Scientist: The target is a PH domain-containing protein from Variovorax sp. HW608.

Target sequence: MKNRSVAIRDDEVIVKSTFYSTSIPLTNISSISTVVPGSPSDLVGMRVNGVGLPGFRSGWFDSKAGGRLFVDRVAGDYLSIFVNGKPRLALQFSDNQSAAQILSAAIPKEAK

Starting minibinder: PDTFEIDKRRSPDGREIITVRINGEKIIEEVPYDKEDLKRKLKEYLKDHPELAKFFKDFILFLPP

Predicted starting complex, target first:
């Protein structure tokens, strides 16, 4: 069975797939943008520990900007979520723009 | 800690199941997944639980595709 779980708890986002999970502190999110798959801003690279099928990406992937991304998306546009200035999550929601607005409201303006 | 969780999984018969949990308790289970019906059920649940609504009314926006 495949599971996808997104949880908001205290100050963190927890994302799970069938075999993989990660969490990030909300206060460490530095930026969020909407990405069209295949565009120059699409940083999802080769699969590392995950599933890569036509129209489906889940788990850990290389970032084209270096490092690793946790990905959970289907064929449509997705949110690229940066943590401490580095790409970290690539997540698709039913309403990406609204999800981005809620997550962006959690970004601290000056706590650093 | 206050937790809002949306979980999507596939049942053995192939239908998609959505579970919404607040503080670990399952408050909604939807089979098959219907995002508009889920939004309606969550809004109705939060009307009966105003103390939760101040923290979670916007989190329905994290529904999976």

All structures and binding outcomes here are computed, not measured.

True or false: I6K/K8L/P12D would cost the binder some binding.

Colleague: True, the predicted loss is large. Binder I6 and K8 form backbone hydrogen bonds with target V6 and R4, while P12 has no steady contact. The variant cannot be placed reliably. A charge at position 6 may disturb the strand pairing, though no change is tested alone.

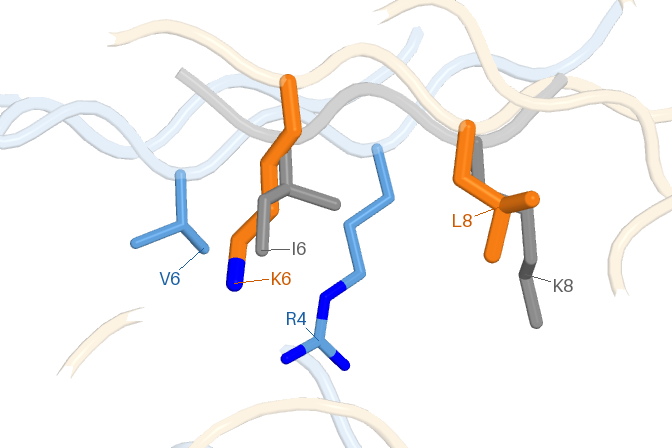
Binder I6K/K8L beside target R4 and V6, with old side chains gray, new ones orange and target residues blue. Each close-up shows one of several predicted models, with close polar atoms joined by dashes; the text goes by what most predictions agree on, which may be fewer bonds.

Scientist: Would P1S/E5K/F62Y make the binder better?

Colleague: Probably not; it looks far worse, with no dependable pose. In the baseline, binder E5 hydrogen-bonds to target S5, and binder F62 rests against target I8, F93, A99, I102 and L103. Tyrosine's hydroxyl may suit that hydrophobic patch poorly, and the charge reversal could also contribute.

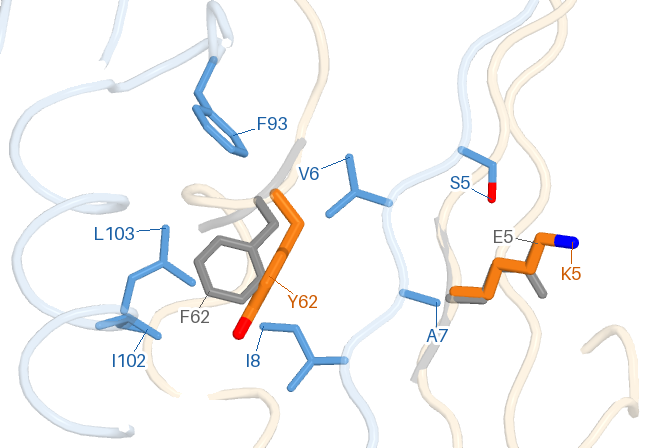
Binder F62Y/E5K with target S5, I8, F93, I102 and L103.

Scientist: What happens to binding with F4V/L61R/F62H?

Colleague: It probably deteriorates sharply. Binder F4 pairs its backbone with target I8, and binder L61, next to F62 in a helix, touches target S98 and I102. The new contacts are uncertain, but two polar replacements plausibly spoil a hydrophobic face.

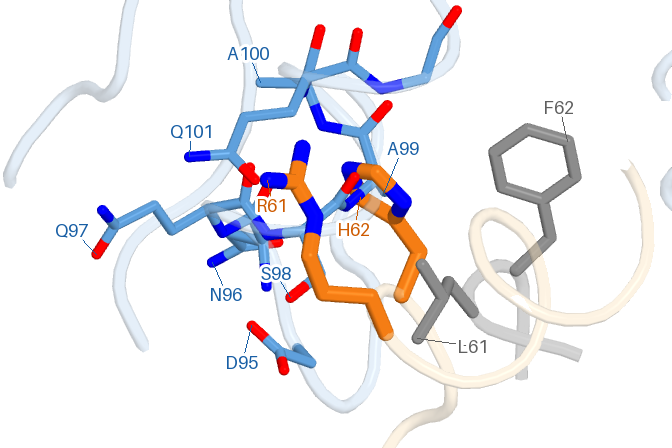
Binder F62H/L61R with target S98, A99 and I102.

Scientist: Does D7N/P12E/P64R weaken or strengthen the association?

Colleague: It is predicted to weaken it, leaving the placement unclear. Binder D7 originally lies against target S5, and binder P64 grazes target R4 and S94. Arginine might loosen the binder's tail or repel target R4.

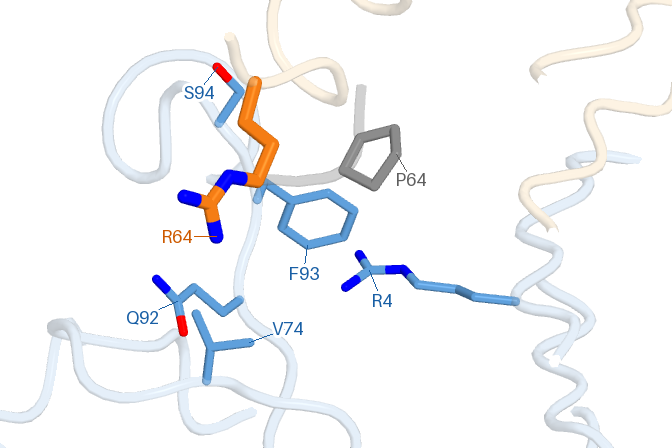
Binder P64R with target R4, Q92 and S94.

Scientist: True or false: T3D/R10M/P65S would cost some binding.

Colleague: True, in the prediction. Binder T3 contacts target R9, binder R10 meets target M1 and K2, and binder P65 sits against target V74, Q92 and F93. No trustworthy arrangement emerges afterward. Serine may lack the nonpolar surface that proline's ring supplies.

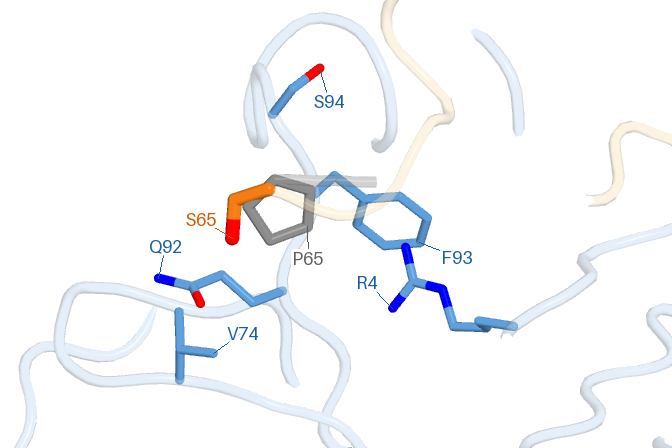
Binder P65S with target V74, Q92 and F93.

Scientist: Would P1R/K8R/F59W improve the binder?

Colleague: Probably not; it looks worse, and its contacts are unresolved. Binder F59 touches target I8 and I102, where tryptophan may be too bulky. Arginine at binder position 8 also keeps a positive charge near target R4.

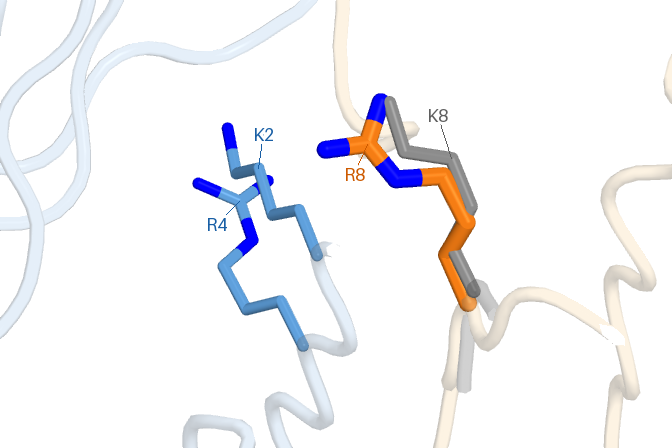
Binder K8R with target K2 and R4.

Scientist: How does binding respond to P1K/F59H/P65Y?

Colleague: It probably declines. Histidine makes the binder's contact with target I8 and I102 more polar, and tyrosine adds bulk where binder P65 meets target V74, Q92 and F93. Either might hurt, but there is no reliable pose to tell.

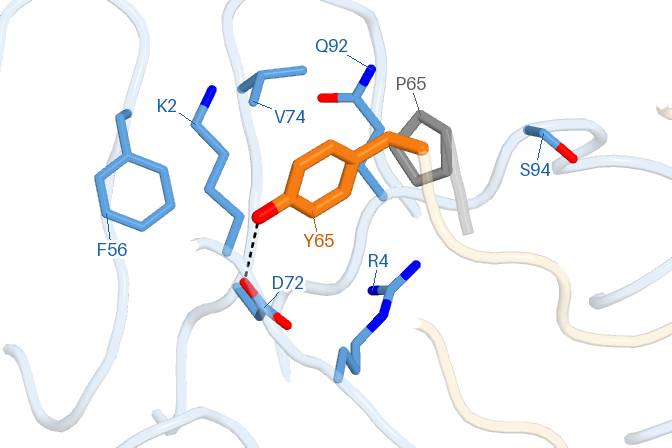
Binder P65Y with target R4, V74 and Q92.

Scientist: Does D2V/F4Q/P64T weaken or strengthen the association?

Colleague: It weakens it greatly in the model, with no settled placement. Binder D2 and F4 originally bond to target D10 and I8 through the backbone. The replacements could still do that, so those bonds alone don't explain the loss. Perhaps the strand needs a hydrophobic side chain at position 4.

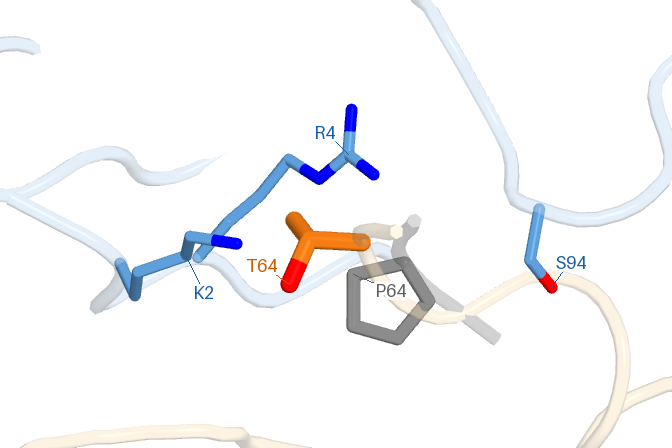
Binder P64T with target K2, R4 and S94.

Scientist: True or false: P12W/L61T/P64D would reduce binding.

Colleague: True, a large drop is expected, and the docking becomes uncertain. Threonine is shorter than leucine and less favorable in helices, so it may undermine binder position 61's contact with target S98 and I102.

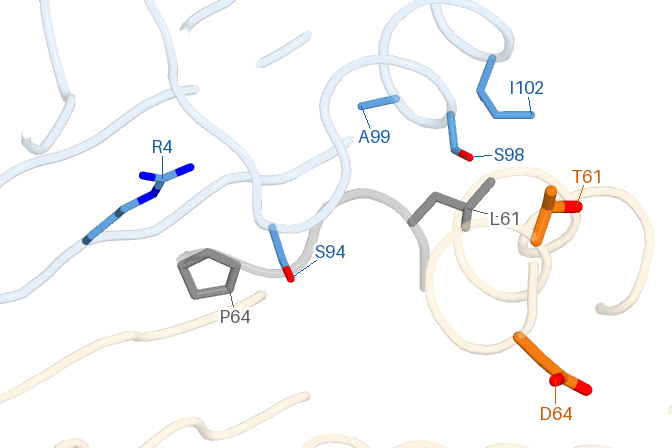
Binder L61T/P64D with target R4, S94, S98 and I102.

Scientist: Would I6Q/L63W/P64N make a better binder?

Colleague: Probably not; it looks much worse. Binder I6 and L63 make backbone hydrogen bonds to target V6 and S94, and neither can be confirmed in the variant. A more polar strand and a bulkier, looser tail might misalign both.

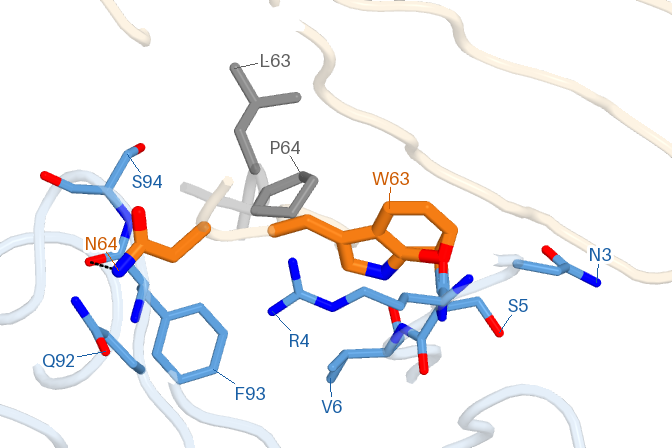
Binder L63W/P64N with target R4, V6, F93 and S94.

Scientist: What happens to binding with F4K/D7I/L63V?

Colleague: It probably falls steeply. These binder positions meet target I8, S5 and S94, respectively, in the baseline, but the variant has no clear pose. Losing hydrophobic character at position 4 is again one possible cause.

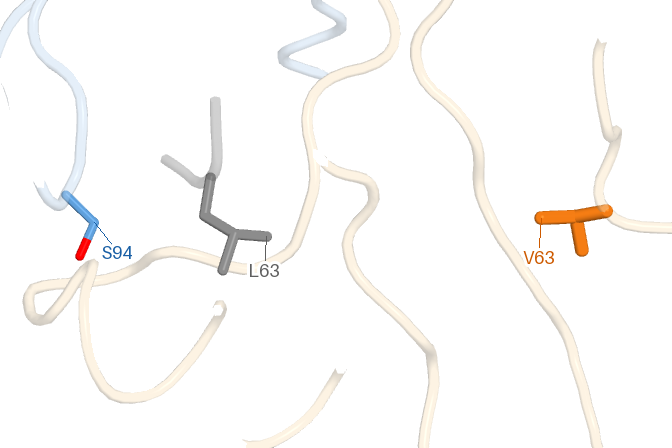
Binder L63V with target S94.

Scientist: Does P1S/D2N/K8E weaken or strengthen the association?

Colleague: It is predicted to strengthen it, and this variant becomes the baseline. Binder S1 hydrogen-bonds to target D10, which proline only brushed, while binder N2 loses D2's backbone bond to that residue. Binder E8 keeps the backbone bond with target R4, and its negative charge may suit that arginine better than lysine does. The three changes cannot be credited separately.

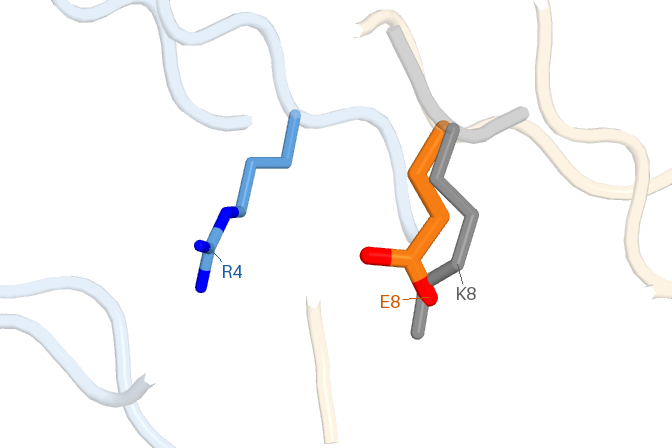
Binder K8E with target R4.

Scientist: True or false: E5I/F62M/L63A would cost this baseline some binding.

Colleague: True, the computed loss is large, with no credible placement. Isoleucine cannot make binder E5's side-chain hydrogen bond to target S5, and flexible methionine may cover the patch around target F93 and I102 less well than an aromatic ring.

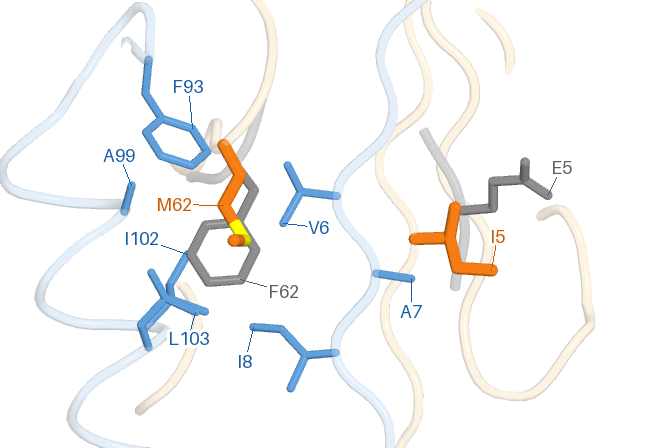
Binder F62M/E5I with target A7, I8, F93 and I102.

Scientist: Would F4L/E8K/L63Y make the binder better?

Colleague: Probably not; it looks worse. Binder L4 and K8 retain the backbone bonds to target I8 and R4, and binder D7 gains packing against target S5. Binder Y63 leans on target S94 but loses the backbone bond there. That loss, or restoring a positive charge near target R4, could be responsible.

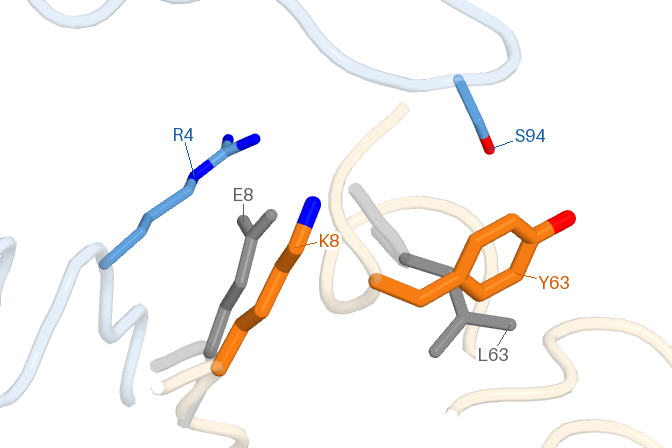
Binder E8K/L63Y with target R4 and S94.

Scientist: What becomes of binding with T3I/E5L/K35E?

Colleague: It probably deteriorates badly. In the baseline, binder T3 touches target R9, binder E5 meets target S5 and A7, and binder K35 skims target S94. The new geometry is unreliable, though losing the polar contact at position 5 is again a candidate.

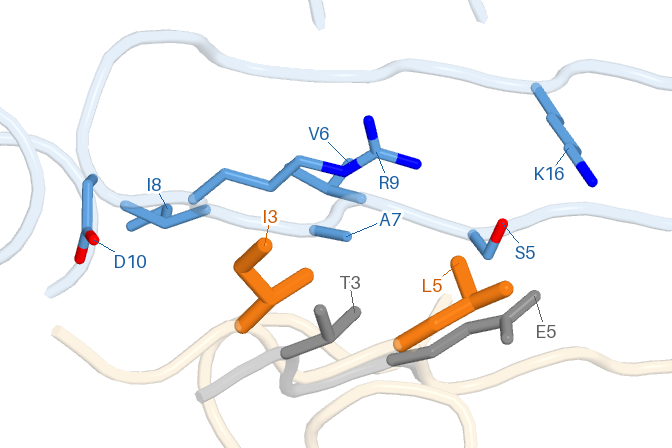
Binder E5L/T3I with target S5, A7 and R9.

Scientist: Does L63V/P64N/P65Q weaken or strengthen the association?

Colleague: It is expected to weaken it severely. The baseline's tail bonds to target S94 and rests on target Q92 and F93, whereas the variant's position is undetermined. Removing both prolines may leave the tail too flexible.

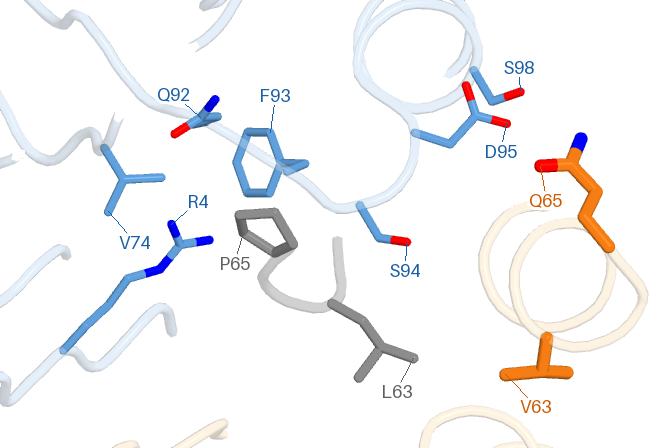
Binder P65Q/L63V with target Q92, F93 and S94.

Scientist: True or false: F4N/R9F/P65K would sacrifice some binding.

Colleague: True, a great deal in the prediction, and no firm pose remains. Binder R9 only grazes target K2 and N3, so likelier causes are the polar replacements at binder position 4, paired with target I8, and position 65, beside target F93.

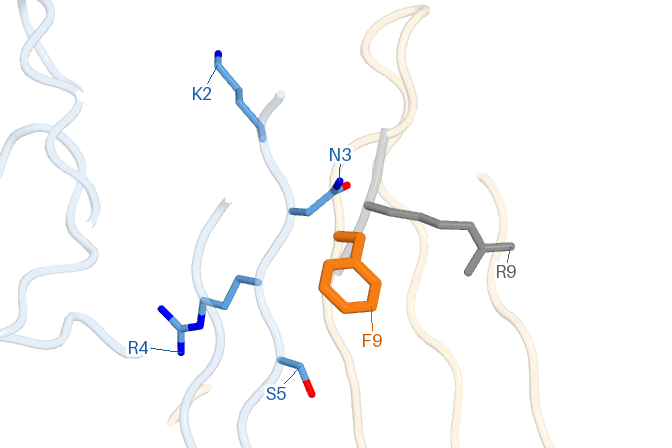
Binder R9F with target K2, N3, R4 and S5.

Scientist: Would D7G/K35L/F59L make the binder better?

Colleague: Probably, yes, by a wide margin, and it becomes the baseline. Binder L35 packs against target D95 and S98, whereas lysine hardly reached target S94. Binder position 59 moves from target I8 to I102, A105 and A106, adding a backbone bond to A105. Binder G7, like D7, only brushes target R4 and S5.

The pose shifts, bringing binder F4 against target I102, L103 and A106. Binder E5 loses its hydrogen bond to target S5, and binder D58 and L61 lose packing against target I102 and S98. Better hydrophobic coverage of the target's helix plausibly outweighs those losses, though no single change is isolated.

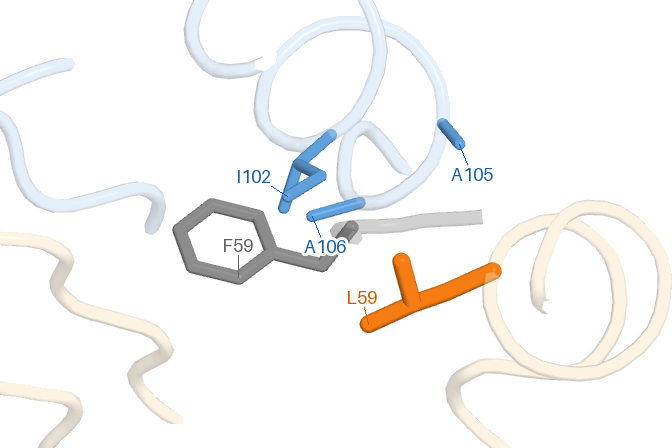
Binder F59L with target I102, A105 and A106.

Scientist: Which design is best overall?

Colleague: The one carrying P1S/D2N/D7G/K8E/K35L/F59L, which has a confidently modelled interface and is predicted to bind far better than the start.

Its sequence: SNTFEIGERRSPDGREIITVRINGEKIIEEVPYDLEDLKRKLKEYLKDHPELAKFFKDLILFLPP

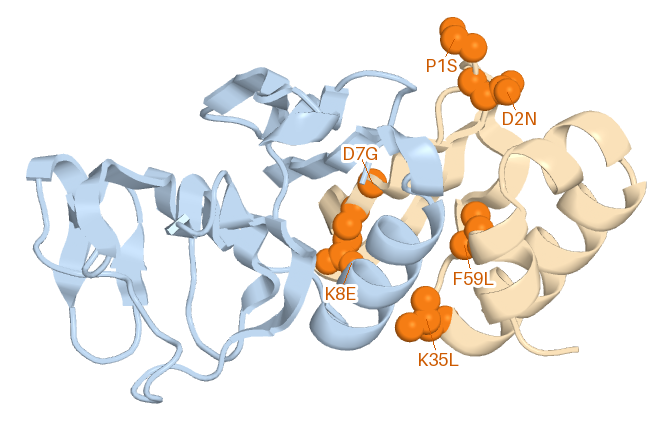
The final complex, with the target pale blue, the binder pale orange and side chains that differ from the start as orange spheres.

Scientist: What does this target want from a binder?

Colleague: The predictions favor strand pairing beside a hydrophobic grip on the target's helix. Binder F4, I6, E8 and R10 pair their backbones with target I8, V6, R4 and K2. Positions 4 and 6 appear to need hydrophobic side chains, and both reach target L103. Glutamate suits position 8, where it also hydrogen-bonds to target S94 in the final design. Binder L35, L59 and F62 cover the target from D95 to A106, with leucine favored at the first two and phenylalanine at the third.

The predictions discourage polar residues at binder positions 4 and 6, positive charge at 8, tryptophan or histidine at 59, and replacing E5, L61, F62 or the L63 to P65 tail. Because every change comes with others, each preference remains an inference.